The target was fungal prefoldin subunit 4.

Target sequence: MSSDKFPLLQREDEGDTEVTWEDQQRINTFSKLNTRLERLEAEYKKQKTEKEYLDDLSMEIELLDEDLPVPYKIGDAFVMLPLEEAQERVEREKETIDQHVEDLDSQISEISSKMEDLKKALYKRFGKSINLERS

Starting minibinder sequence: SAAIEALLERLAAQLARVENAQEARVIMLLLMRDFRHALEREEGISPEESAALDRRARRVFRQVLEAVERRERERERQ

Here is the predicted structure of the unmutated complex.
């Protein structure tokens, strides 16, 4: 009843898939990619919402008299612009957003593909012992 | 935050000075966009707090626009 009976731990390398260094690197990489993906998806949603505002603005501006001066923010300052110039700036901003959305879309696709490859490898190794599904 | 509240007051006052209702609708859209951008840059605001400020700003701007529309109709009757 002494400590003579402690050694079961040495004999019970239970039973499971041993975590290798490569496995640890895959888990770390997956976690880092997930954090980056969440940031990109938030930015994507923000850019899409901004595009909707600019589309609405473009539609309203088309209904106005061409002589209307409008406040438009340039840098940190509001400037009164001729309506035509405000329209041109709105269209340039829409083009800039479309380019950012396209770039975000490409980055999101690339990261999602890498995460899917990692997920398959880790599920093959660990099965139900790991949950890599995003909420 | 006090800075975001002050910004809302300034933008609402700017909208309130517009005499033409159609012009005010366009200007309101521009001001709402600018307020939303300021909210996104503000540190220390929770998502819930930001959403509440955004909803409040939309109500404030709409109330100001309605006042602008009312004053325009009154001027036209005189």
């Amino acid at each position: 009843m002494s400590s003579d009976k402690f050694p079961l731990l040495q004999r019970e390398d239970e039973g499971d898939t041993e975590v290798t260094w490569e496995d640890q690197q895959r888990i770390n990489t997956f976690s880092k990619l997930n954090t980056r993906l969440e940031r990109l998806e938030a930015e994507y949603k923000k850019q899409k919402t901004e595009k909707e505002y600019l589309d609405d603005l473009s539609m309203e501006i088309e209904l106005l008299d061409e002589d209307l001066p409008v406040p438009y923010k340039i840098g940190d300052a509001f400037v009164m612009l001729p309506l035509e110039e405000a329209q041109e700036r709105v269209e340039r901003e829409k083009e800039t957003i479309d380019q950012h959305v396209e770039d975000l879309d490409s980055q999101i696709s690339e990261i999602s593909s890498k995460m899917e490859d990692l997920k398959k490898a880790l599920y093959k190794r660990f099965g139900k012992s790991i949950n890599l599904e995003r909420s | 935050s006090a800075a975001i509240e002050a910004l809302l007051e300034r933008l609402a006052a700017q909208l309130a000075r517009v005499e033409n209702a159609q012009e005010a609708r366009v200007i309101m859209l521009l001001l709402m966009r600018d307020f939303r951008h300021a909210l996104e840059r503000e540190e220390g605001i929770s998502p819930e707090e930001s959403a509440a400020l955004d909803r409040r700003a939309r109500r404030v701007f709409r109330q100001v626009l309605e006042a602008v529309e009312r004053r325009e109709r009154e001027r036209e009757r005189q």

All structures and effects on binding described here were predicted by computation, and none was measured in a laboratory.

The R33P mutant was predicted to bind about as well as the starting design, which served as the initial baseline. The starting design could not be placed reliably on the target, whereas in the mutant P33, in binder helix 2, rested against target Y53. That contact brought no clear advantage, and the substitution was not kept.

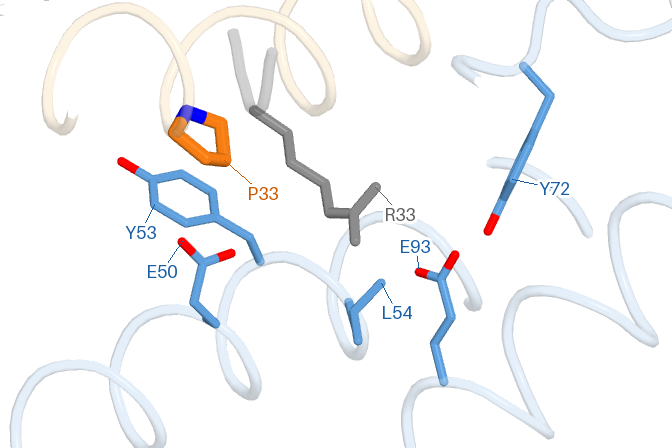
R33P is shown near target E50, Y53 and Y72, with the old side chain in gray, the new one in orange and target residues in blue. The close-ups each come from a single predicted structure, whose polar contacts are dashed; the description keeps to bonds found in a majority of the models.

In this binder, L29F did not appreciably alter predicted binding. The original leucine in helix 2 had no dependable contacts, while the phenylalanine lay against target D56 and E60. An aromatic ring may have gained little from these acidic neighbors, and the baseline stood.

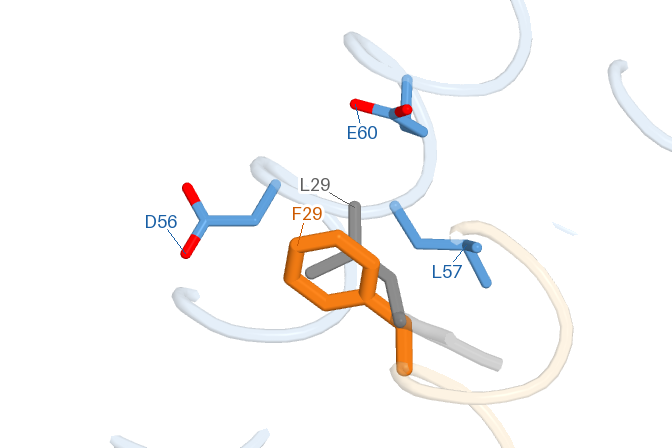
L29F is shown with target D56, L57 and E60.

Against the baseline, R36E was predicted to leave binding essentially unchanged. The substitution reversed a charge on helix 2, but the binder's placement was uncertain with either residue, leaving no contacts to interpret. R36 was retained.

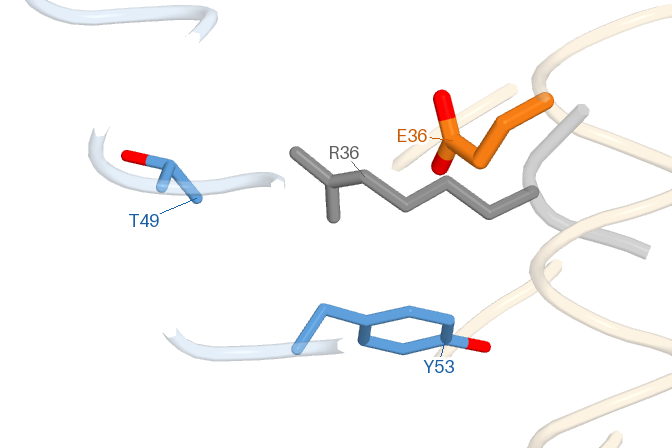
R36E is shown with target T49 and Y53.

Computationally, the binder carrying V26K bound less favorably than the baseline. A small nonpolar side chain on helix 2 became a long, charged one, which would be costly to bury. Neither design had a well-defined position on the target, so this explanation remained tentative. V26 was retained.

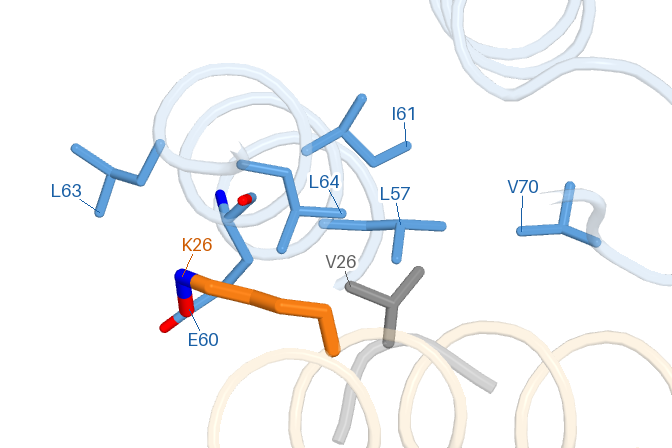
V26K is shown with target L57, E60, I61, L64 and V70.

The L29I mutant was a far stronger predicted binder than the baseline and replaced it. Where L29 had no reliable placement, I29 packed against Y53, D56, L57 and E60 along a target helix. Leucine and isoleucine are alike in size and hydrophobicity, and phenylalanine had not helped, so the gain probably reflected how the side chain's shape fitted this surface.

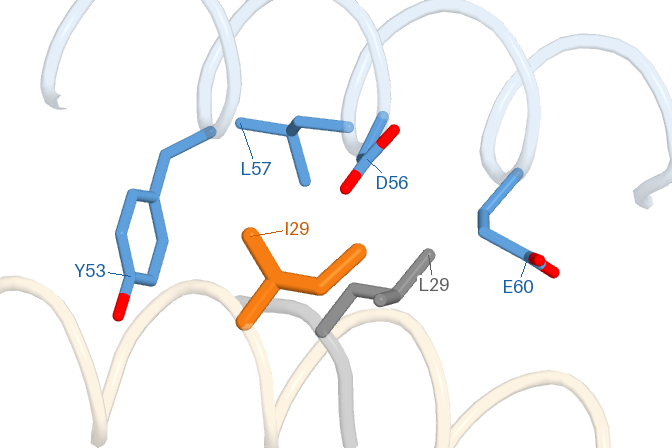
L29I is shown with target Y53, D56, L57 and E60.

In the binder carrying I29, E23Q greatly boosted predicted binding and was carried forward. E23, in helix 2, had only grazed target L64, P69 and P71. Q23 hydrogen-bonded to the backbone of P69 and packed against P71, while binder Q22 gained contact with target L68. A neutral amide plausibly suited this largely nonpolar patch better than a carboxylate, which is expensive to remove from water.

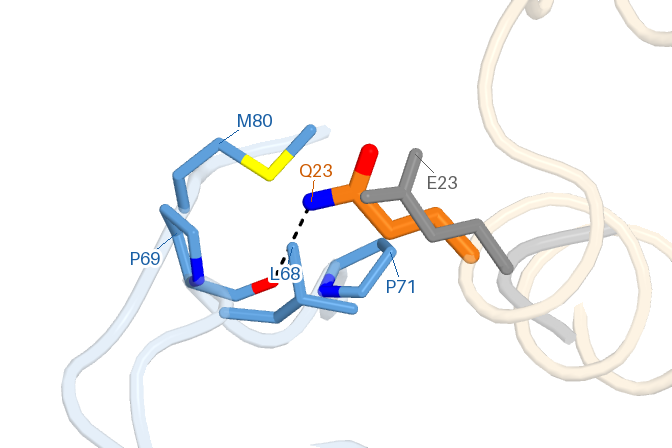
E23Q is shown with target L68, P69, P71 and M80.

Against the new baseline, D34W was predicted to yield a far poorer binder and was dropped. D34, in helix 2, had formed a salt bridge with target K73, whereas the tryptophan lay against target F78. Binder Q22 gained a hydrogen bond to the backbone of target L63, but Q22 and Q23 lost their packing against target L68 and P71, respectively. The added ring apparently could not repay the lost charge pair and these shifts.

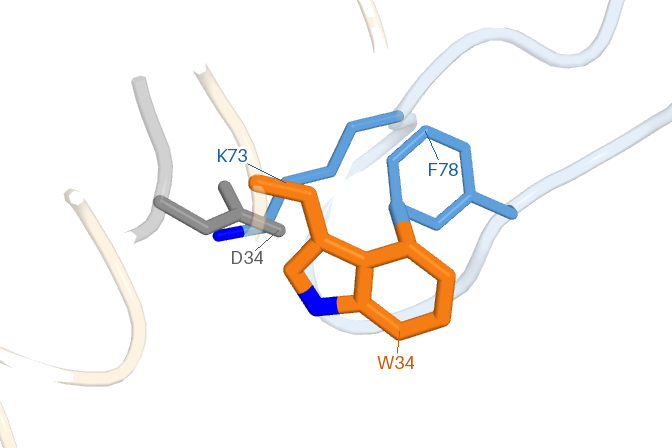
D34W is shown with target K73 and F78.

Computationally, the binder carrying H37I bound comparably to the baseline. H37, in helix 2, had hydrogen-bonded to target E50, and isoleucine made no persistent contact. Among other shifts, binder L30 gained packing against target Y53 and P71, while binder R33 lost a salt bridge to target E93. Gains and losses may have canceled, and H37 was kept.

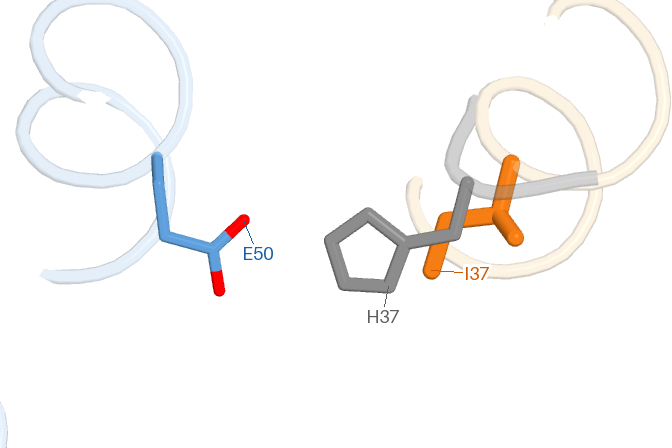
H37I is shown with target E50.

The N20Y mutant was a weaker predicted binder than the baseline and was set aside. N20, in a binder loop, had only brushed target L68, and tyrosine found no lasting partner. So small a change in contacts did not explain the loss, although asparagine may have better suited the loop's conformation.

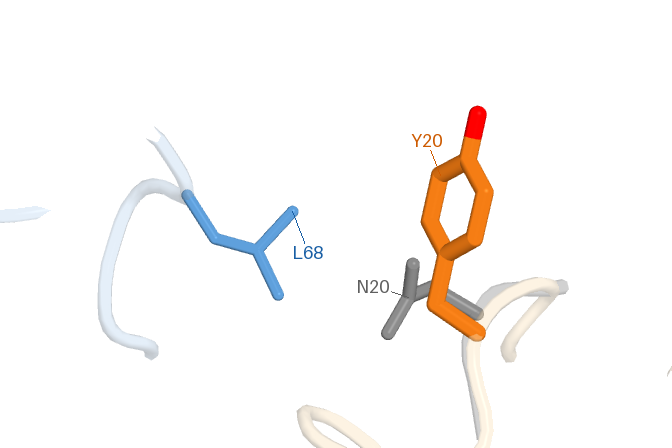
N20Y is shown with target L68.

In this binder, L30W improved predicted binding and joined the baseline. L30, in helix 2, had packed against target L57, Y72 and F78. Tryptophan kept those contacts, reached target K73 and hydrogen-bonded to the backbone of target P71. Its broad ring and indole NH probably suited a nonpolar site beside an accessible strand backbone, outweighing some packing lost by binder V26 and D34.

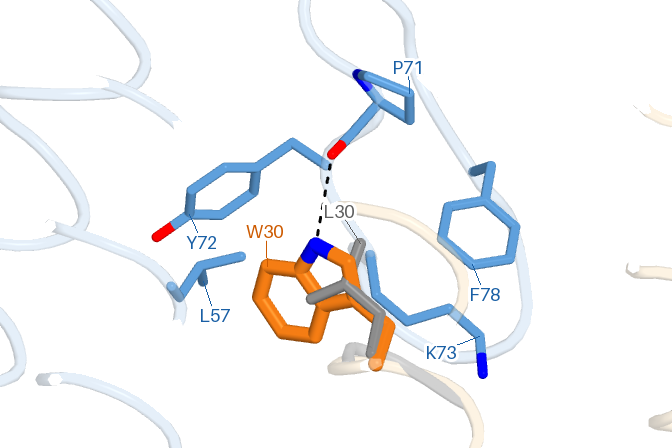
L30W is shown with target L57, P71, Y72, K73 and F78.

Against this baseline, R58H was predicted to leave binding much the same. R58, in binder helix 3, had made only glancing contact with target Y53, and histidine made none consistently. The position appeared peripheral, and arginine stayed.

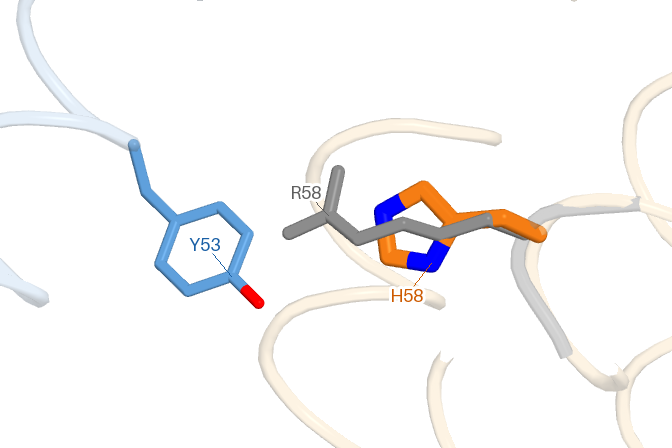
R58H is shown with target Y53.

Computationally, the binder carrying I27F bound on a par with the baseline. Both side chains, projecting from helix 2, packed against target P71 and F78. Nearby contacts shifted, but the larger ring reached no new partner, suggesting that isoleucine already covered this patch adequately. I27 was retained.

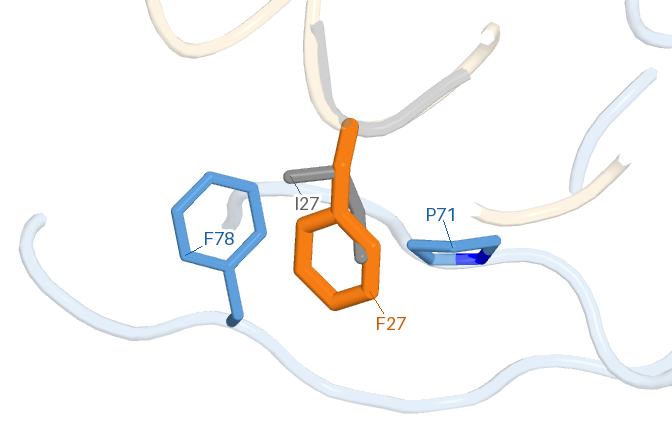
I27F is shown with target P71 and F78.

The Q22F mutant was little different from the baseline in predicted binding and was not adopted. Q22, in helix 2, had packed against target L64 and L68 and hydrogen-bonded to the backbone of target D65. Phenylalanine gave up that bond but extended the packing to target E60 and V70, in what seemed an even exchange.

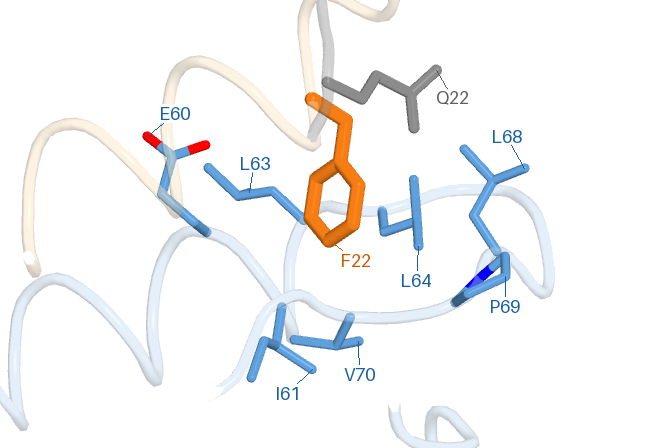
Q22F is shown with target E60, L64, L68 and V70.

In this binder, Q23M did not noticeably alter predicted binding, and glutamine stayed. Methionine lost the hydrogen bond to the backbone of target P69, but kept contact with target L68 and P71 and added packing against P69 and M80. The earlier gain from E23Q may therefore have owed more to removing the charge than to that bond.

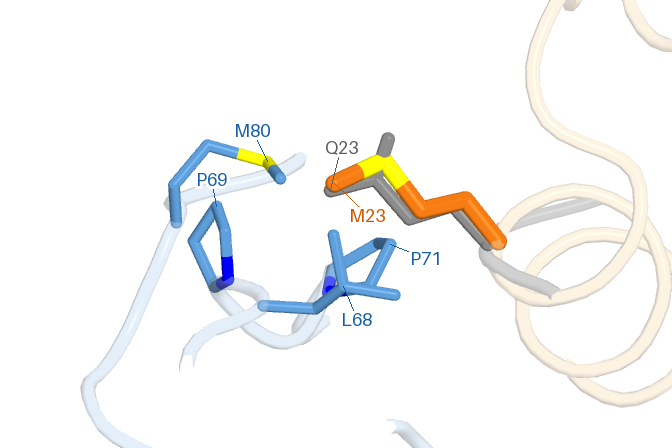
Q23M is shown with target L68, P69, P71 and M80.

Against the baseline, I29R was predicted to give an equivalent binder and was not carried forward. Arginine preserved the packing against target D56, L57 and E60 and added salt bridges to D56 and E60. The cost of desolvating these charges may have offset their attraction. Isoleucine's shape was evidently not the only way to satisfy this site.

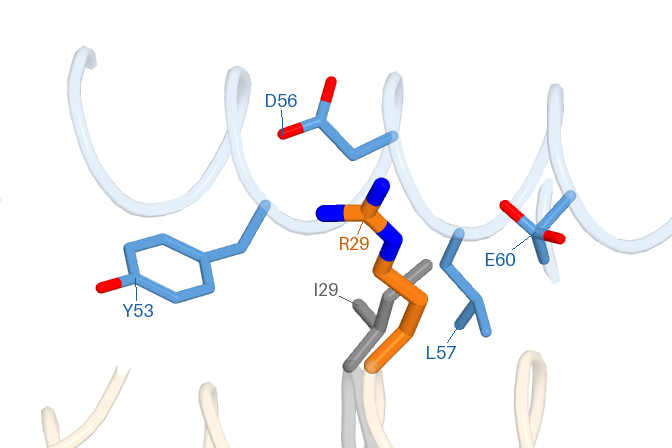
I29R is shown with target Y53, D56, L57 and E60.

Computationally, the binder carrying Q14Y bound similarly to the baseline. Q14, in helix 1, had scarcely reached target F78, whereas tyrosine packed against it. Binder helix 2 already contacted that ring, which may have left little to gain, and Q14 was kept.

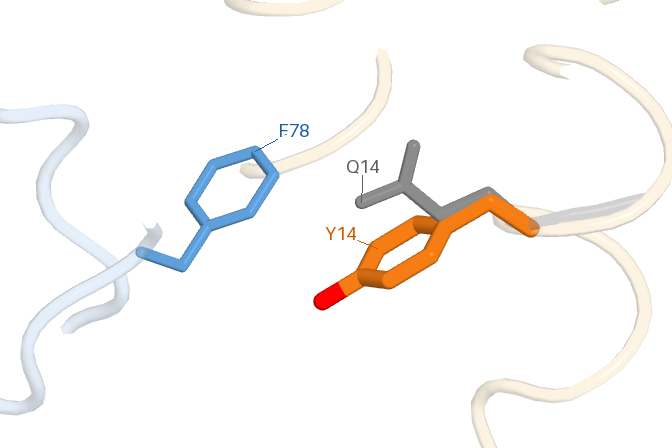
Q14Y is shown with target F78.

The Q23Y mutant roughly matched the baseline in predicted binding and was not adopted. Tyrosine kept the hydrogen bond to the backbone of target P69 and the packing against P71, while trading target L68 for M80. Binder N20 and Q22 also lost contact with L68, and binder R58 gained a hydrogen bond to target Y53. The result again suggested that position 23 accepted varied uncharged side chains.

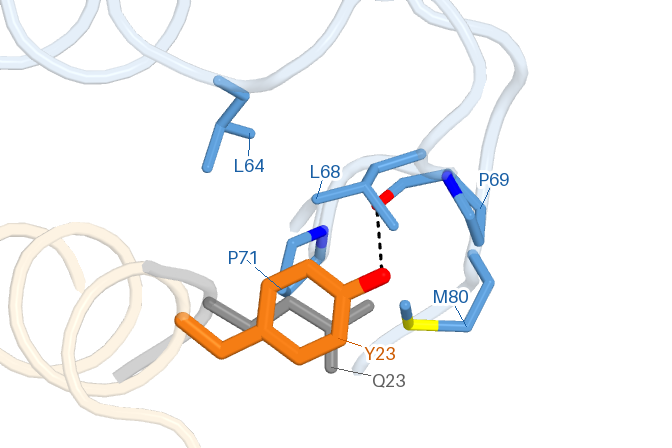
Q23Y is shown with target L68, P69, P71 and M80.

The best design overall combined L29I, E23Q and L30W. It had a confidently modeled interface and was predicted to bind far better than the starting design.

Final sequence: SAAIEALLERLAAQLARVENAQQARVIMIWLMRDFRHALEREEGISPEESAALDRRARRVFRQVLEAVERRERERERQ

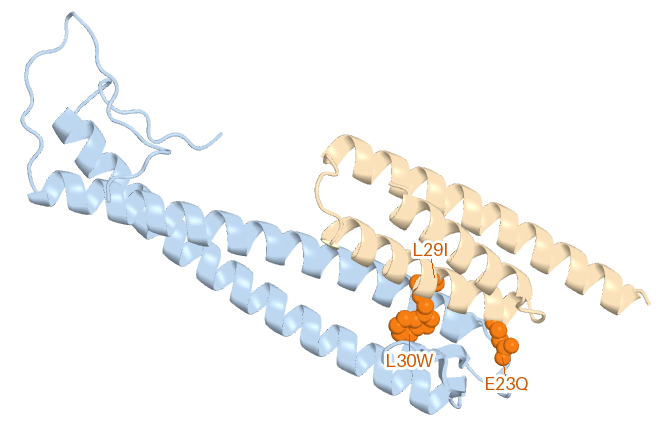
The final complex is shown with the target in pale blue, the binder in pale orange and the side chains changed by E23Q, L29I and L30W as orange spheres.

Taken together, the predictions favored a binder that laid helix 2 across the target's helix from E50 to E60, the following loop and the strand residues around P71 and F78. Binder position 29 was well served by isoleucine against target D56, L57 and E60. Arginine did as well in a later baseline, whereas phenylalanine was no better than the original leucine. Position 23 favored an uncharged side chain beside target P69 and P71, with glutamine, methionine and tyrosine comparable. Position 30 favored tryptophan, which combined broad packing with a hydrogen bond to the target backbone, and position 34 favored keeping aspartate opposite target K73.

The predictions argued against glutamate at binder position 23, tryptophan at 34, lysine at 26 and tyrosine in the loop at 20. Aromatic residues at binder positions 14, 22 and 27 were tolerated without benefit, so added bulk or extra contacts alone were not enough to improve predicted binding.